# Changing a minibinder against a PrcB family protein

The target is a protease complex subunit PrcB family protein from Eubacterium ventriosum.

Target sequence: KDIDFTVVAEIEMPLEVKQIVEKRKEQPFKVTYSDNQYTYIIIGYGRQNHQDYSIKVNNLYETKNGIYIKTEFQGPKEYSNSENVTYPYIVVKIQQTDKSVIFSE

Starting minibinder: GRRLRFANVVSFNVPDPPPDATADDVRQAAVDVVRRRAGRPIRFEVDAVPGPEGGYDVVVRADDDLVPQLVSADDVLARLRQ

This is the structural model for those sequences.
Amino acid sequence: KDIDFTVVAEIEMPLEVKQIVEKRKEQPFKVTYSDNQYTYIIIGYGRQNHQDYSIKVNNLYETKNGIYIKTEFQGPKEYSNSENVTYPYIVVKIQQTDKSVIFSE
Amino acid sequence: GRRLRFANVVSFNVPDPPPDATADDVRQAAVDVVRRRAGRPIRFEVDAVPGPEGGYDVVVRADDDLVPQLVSADDVLARLRQ
């Protein structure tokens, strides 16, 4: 069953989520964080030497047993010759859940 | 409110488990593999749930970024079949 989600902008991220991203950003990572209202699903793709990457949520659905998320990491159509270091990540917010989040890439 | 306990996560599907294996058997097998390969006390959690296309989906969460590398579906299957 597809579930409602919000992609959370950097300015709207809770402090705890900002700290997770900053600590982990150099390497790919997958993390969840929950408060009383929301579960945040956080996926980082590590240090990249280019800019203009995008991240798409292809699937986000719930079963009676878990929450399944699949994302797609997309590079720019044409790479510039500039060496701009970036740290692509996405923060997805859903209603708080005690179900396990399975990352099905 | 609740906080993140573990920062590193790996997920995988365990296909074709023994027919009488429960989710808890799969979870415990994964725990056993992680403990054996770590060789020291470590903090981690494991969940196992039936997969939507069969088998069990296993999630391992740990503070140590090496722990997710210590377990795979093949390891869990081998442990279950002993």

Every structure and every change in binding described here was computed, and none was measured.

1. The first mutant carried Ala7Arg, in the binder's first strand. The starting design had no reliable placement on the target, so Ala7 had no assignable contacts. The mutant was a poorer predicted binder. Its placement was also uncertain, leaving no structural explanation.

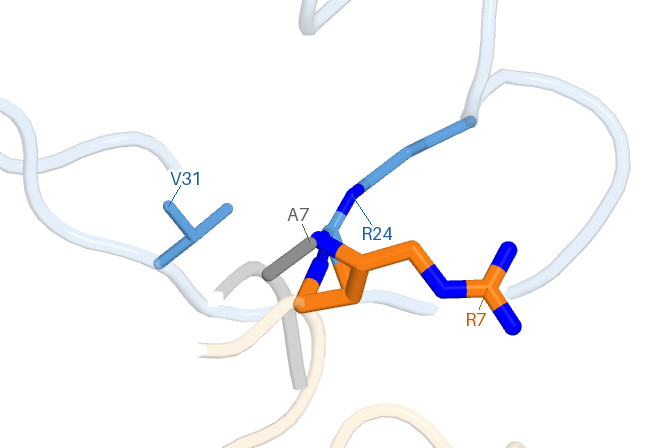
Ala7Arg near target Arg24 and Val31, with the old side chain gray, the new one orange and target residues blue. In every panel, a dashed line is a polar contact in that particular model; a bond that most other predictions lack is treated as absent in the text.

2. Asp57Leu replaced an acidic residue in the third strand, again without known partners. By the model, this mutant was less likely to bind than the start. It found no dependable position on the target either.

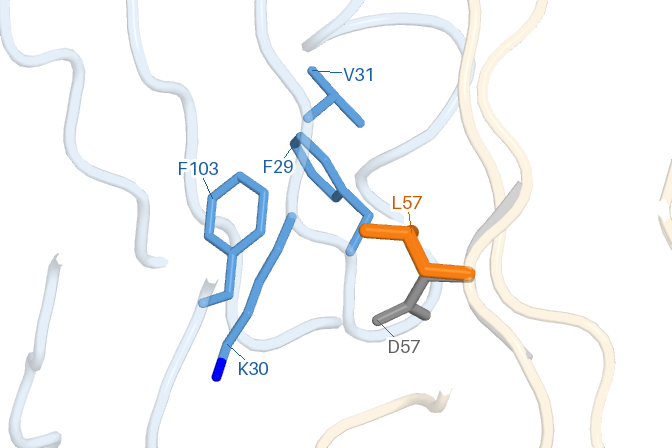
Asp57Leu with target Phe29, Lys30, Val31 and Phe103, the old binder superposed on the new pose.

3. Asp47His changed the second strand of the still unplaced starting design. The result was inferior by the score, and the binding mode remained too uncertain to say why.

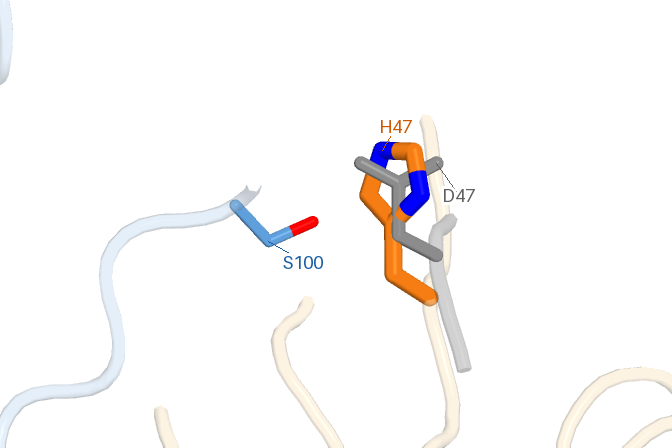
Asp47His beside target Ser100.

4. Ala7Gly removed a methyl group that had no established contacts. This mutant was a better predicted binder and became the running best. The binder now had a defined position, with Gly7 hydrogen-bonded to target Thr32, backbone to backbone. Given the arginine result, a small residue may help the two strands pair.

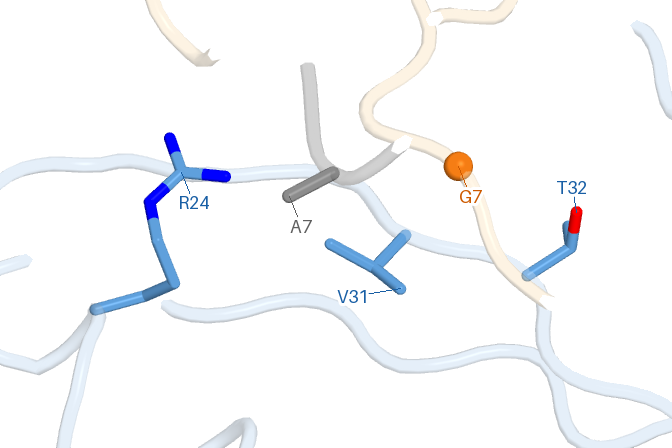
Ala7Gly with target Arg24, Val31 and Thr32.

5. Phe6His altered a first-strand ring that rested against target Ile20, Val31 and Tyr33. The mutant was less likely to bind than the running best, by the model, and could no longer be placed reliably. Histidine's smaller, more polar ring probably suited this hydrophobic patch less well.

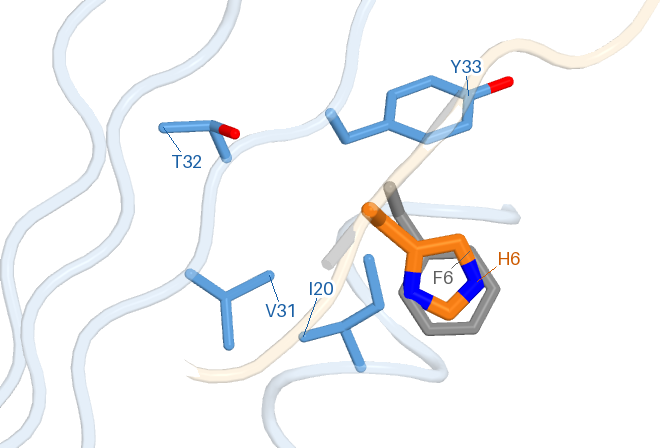
Phe6His among target Ile20, Val31, Thr32 and Tyr33.

6. Next came Ser11Ile/Pro50Tyr. Ser11, in the first strand, lay against target Ile102 and hydrogen-bonded to the backbone of Phe103, while second-strand Pro50 only grazed target Asn65 and Tyr68. The pair made a far poorer predicted binder, with no settled placement. Isoleucine lacks serine's hydrogen-bonding hydroxyl, a plausible cost, though the tyrosine may have contributed.

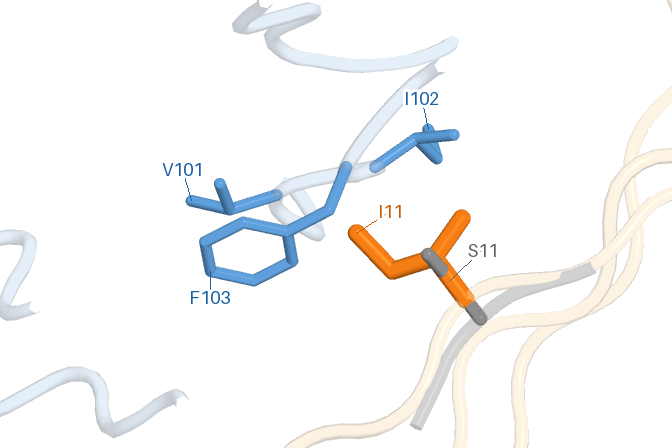
Ser11Ile with target Val101, Ile102 and Phe103, the mutant superposed on the earlier pose.

7. Arg5Ser/Pro50Ile changed a loop residue that shared a backbone hydrogen bond with target Ser34, along with the same lightly touching proline. By the score, this mutant was far inferior, and its position became uncertain. Serine could make the same backbone bond, so the contacts offer little explanation. Both mutants lacking Pro50 fared badly, but neither isolated it.

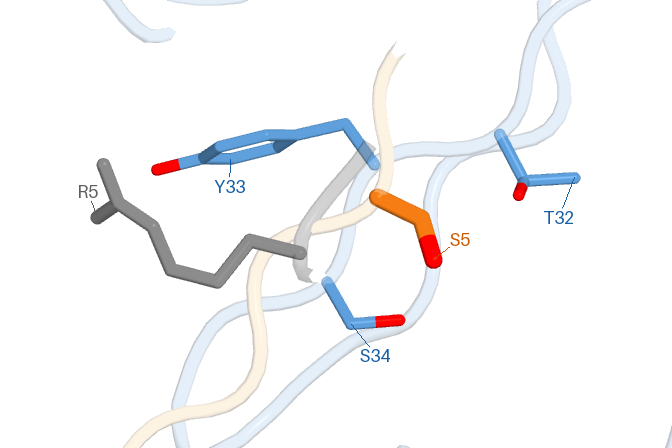
Arg5Ser with target Thr32, Tyr33 and Ser34.

8. Gly7Ala/Leu66Lys/Pro68Asp restored the original alanine and put charges into a loop. Gly7 had paired with the backbone of target Thr32, whereas binder Leu66 and Pro68 had no lasting target contact. The mutant was far more likely to bind, by the model, and all three changes were carried forward. Ala7 kept the backbone bond, and the new loop residues stayed clear of the target. The design now differed from the start only at 66 and 68, so those changes evidently helped, perhaps through loop shape or overall charge.

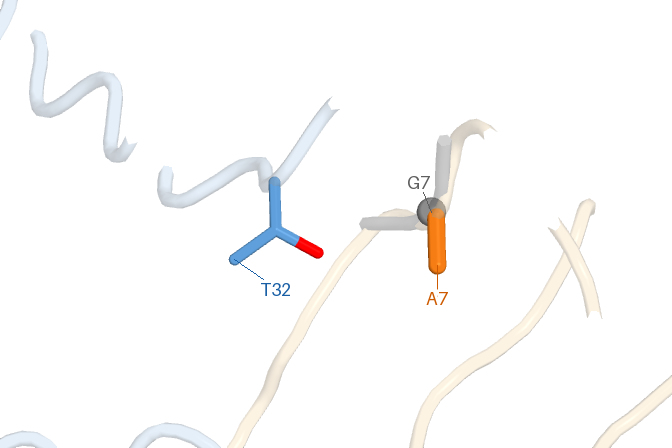
Gly7Ala beside target Thr32.

9. Arg3Asn/Phe6Leu/Val9Pro changed the first strand and the loop before it. Arg3 had brushed target Asp98, and Phe6 had covered target Ile20 and Val31. Val9 had bonded to the backbone of target Lys30 and nestled against Val31 and Phe103. This was a far poorer predicted binder, without a trustworthy placement. Proline has no backbone NH and disrupts strand pairing, making it a likely cause, although losing the ring at 6 could also have mattered.

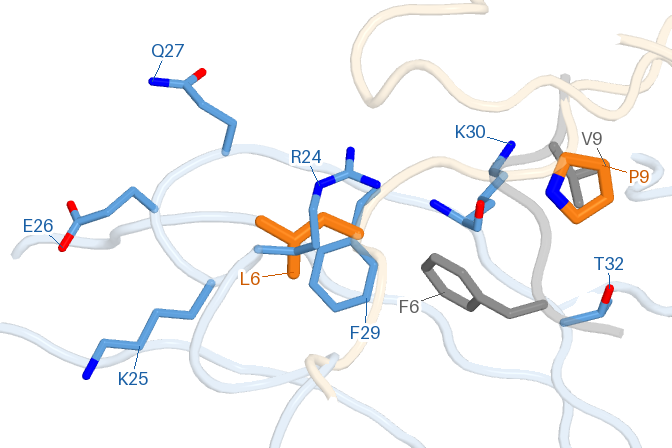
Val9Pro and Phe6Leu near target Arg24, Phe29, Lys30 and Thr32, the mutant superposed on the earlier pose.

10. In Phe6Tyr/Gly39Ser, the ring lying on target Ile20 and Val31 gained a hydroxyl, and a loop glycine with no persistent target contact gained a side chain. The mutant was superior by the score and became the running best. Tyr6 kept both hydrophobic partners, and Ser39 made no stable contact. Together with the histidine and leucine mutants, this suggested that position 6 suits a six-membered aromatic ring. No new contact explained the gain, which could belong to either change.

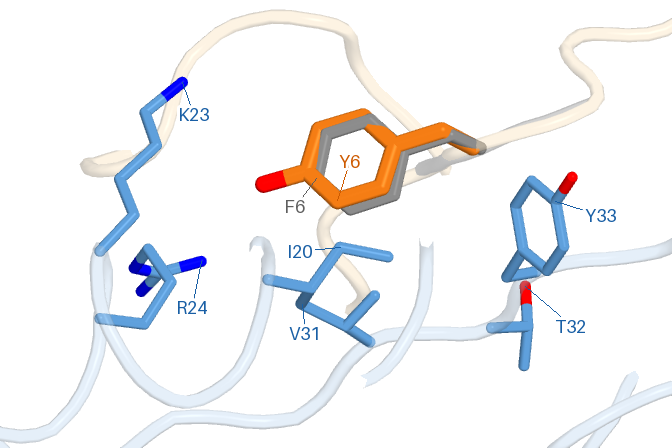
Phe6Tyr with target Ile20, Lys23, Arg24, Val31, Thr32 and Tyr33.

11. Val49Ala/Asp65Glu shortened one side chain and lengthened another. Second-strand Val49 had touched target Asn65, while the binder's loop residue Asp65 lay against target Arg24 and hydrogen-bonded to it through its own backbone. The model rated the mutant far less likely to bind and gave it no firm position. The negative charge was preserved, so the smaller surface at 49 or the longer reach at 65 may have been responsible.

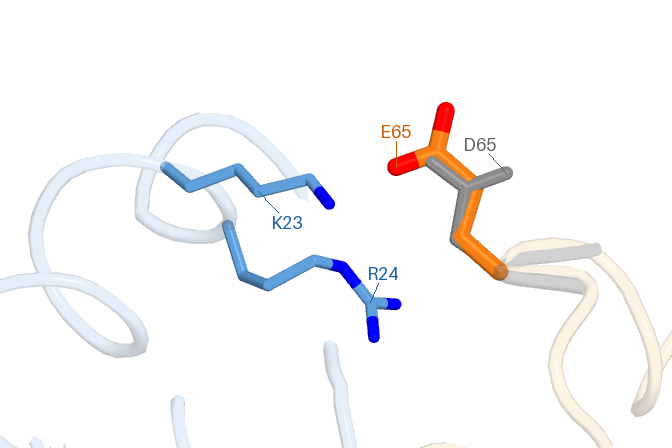
Asp65Glu near target Lys23 and Arg24, the mutant superposed on the earlier pose.

12. Asp47Asn/Val59Ser changed two neighboring strands. Asp47 had both hydrogen-bonded to and pressed against target Ser100, and Val59 had sat on target Ser100 and Ile102. The mutant was a poorer predicted binder. Asn47 retained only the hydrogen bond, Ser59 traded its packing for a bond to the backbone of target Val101, and binder Asp65 no longer rested on target Arg24. The added polar bond apparently did not repay the lost packing.

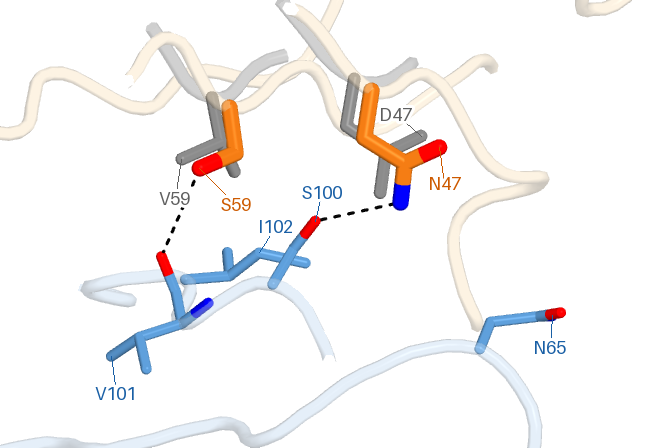
Val59Ser and Asp47Asn with target Asn65, Ser100, Val101 and Ile102.

13. Asp47Glu added one methylene to the residue bonded to and nestled against target Ser100. This mutant proved inferior by the score. Glu47 kept the charge and the hydrogen bond but lost the close packing. Since histidine and asparagine also appeared in poorer predicted binders, this site probably favors aspartate's combination of short length and charge.

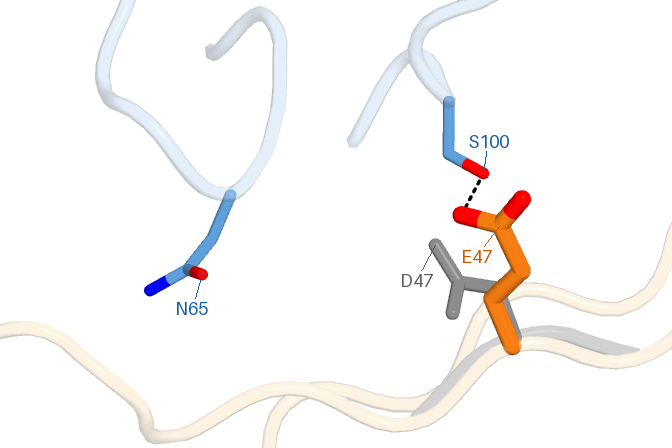
Asp47Glu near target Asn65 and Ser100.

14. Ala7Phe/Asp65Arg enlarged the residue paired with target Thr32 and reversed the charge of the one adjoining target Arg24. By the model, the mutant was far less likely to bind. Phe7 kept its backbone bond. Arg65 still touched target Arg24 but lost the hydrogen bond, and binder Arg3 lost contact with target Asp98. Repulsion between the arginines and crowding at 7 were both plausible causes.

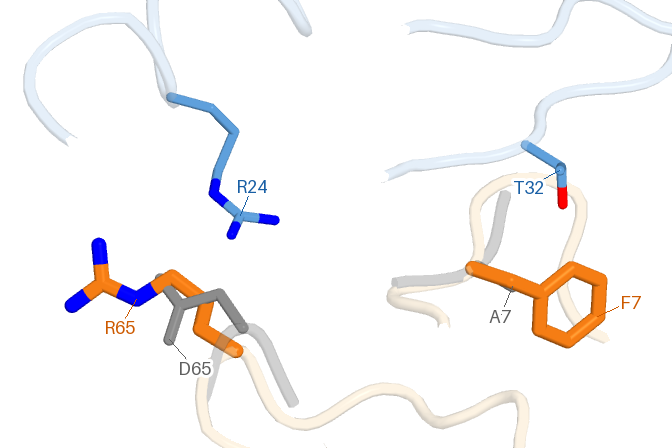
Ala7Phe and Asp65Arg with target Arg24 and Thr32.

15. Arg61Tyr replaced a third-strand residue that hydrogen-bonded to target Thr32. A far poorer predicted binder resulted. Tyr61 lay against target Ser100 and bonded to the backbone of Val101 instead. These new contacts did not compensate, suggesting that arginine's reach to Thr32, or its positive charge, mattered more.

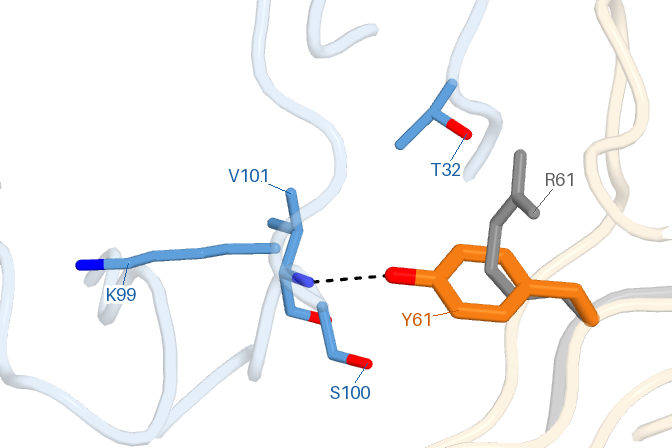
Arg61Tyr with target Thr32, Lys99, Ser100 and Val101.

16. Arg61Gln/Asp65Val changed the binder's links to target Thr32 and Arg24 together. This mutant was far inferior by the score. Gln61 only skimmed target Thr32 and Ser100, and Val65 had no sustained contact. Binder Val9 also lost its packing on target Val31, as did binder Asp47 on target Ser100. Removing both polar links seemed to loosen the wider interface.

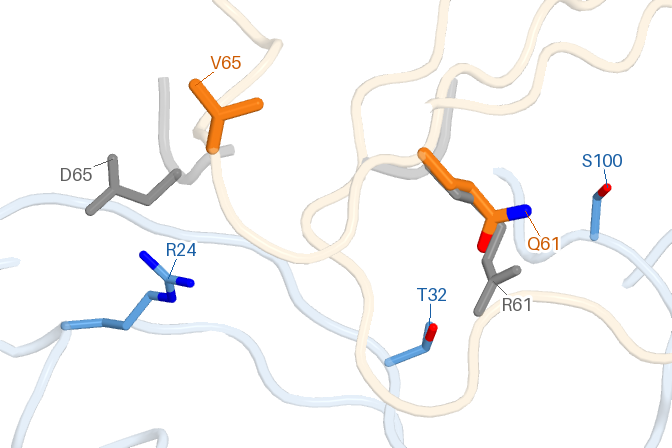
Arg61Gln and Asp65Val with target Arg24, Thr32 and Ser100.

The best design overall was mutant 10, which differed from the start by Phe6Tyr/Gly39Ser/Leu66Lys/Pro68Asp. It was a far better predicted binder than the start, with a confidently modelled interface.

Final sequence: GRRLRYANVVSFNVPDPPPDATADDVRQAAVDVVRRRASRPIRFEVDAVPGPEGGYDVVVRADDDKVDQLVSADDVLARLRQ

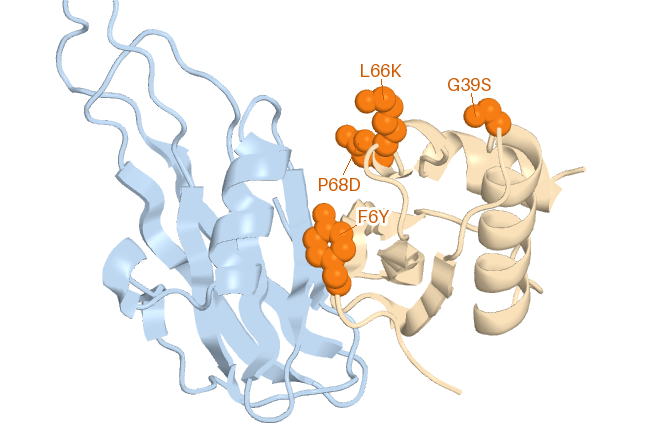
The final complex, with the target pale blue, the binder pale orange and side chains differing from the start as orange spheres.

For this target, the predictions favor a binder strand that pairs through positions 5, 7 and 9 with the backbone of target Ser34, Thr32 and Lys30. Along it, they favor tyrosine or phenylalanine at 6 over target Ile20 and Val31, a small residue at 7, valine at 9 against target Val31 and Phe103, and serine at 11 to bond with the Phe103 backbone.

Elsewhere, they favor binder Asp47 at target Ser100, hydrophobic Val59 on target Ser100 and Ile102, long, basic Arg61 reaching target Thr32, and Asp65 beside target Arg24. Supporting contacts ran from binder Arg3, Asn8 and Val49 to target Asp98, Arg24 and Asn65, respectively, and from binder Pro52 and Asp57 to target Tyr68. Lys66 and Asp68 in the binder's loop appeared to help indirectly.

The predictions argue against bulk at 7, histidine at 6, proline within the pairing strand, and replacing Asp47, Asp57, Arg61 or Asp65. The evidence at 5, 9, 11, 59 and 65 is less certain, because those positions were only changed alongside others.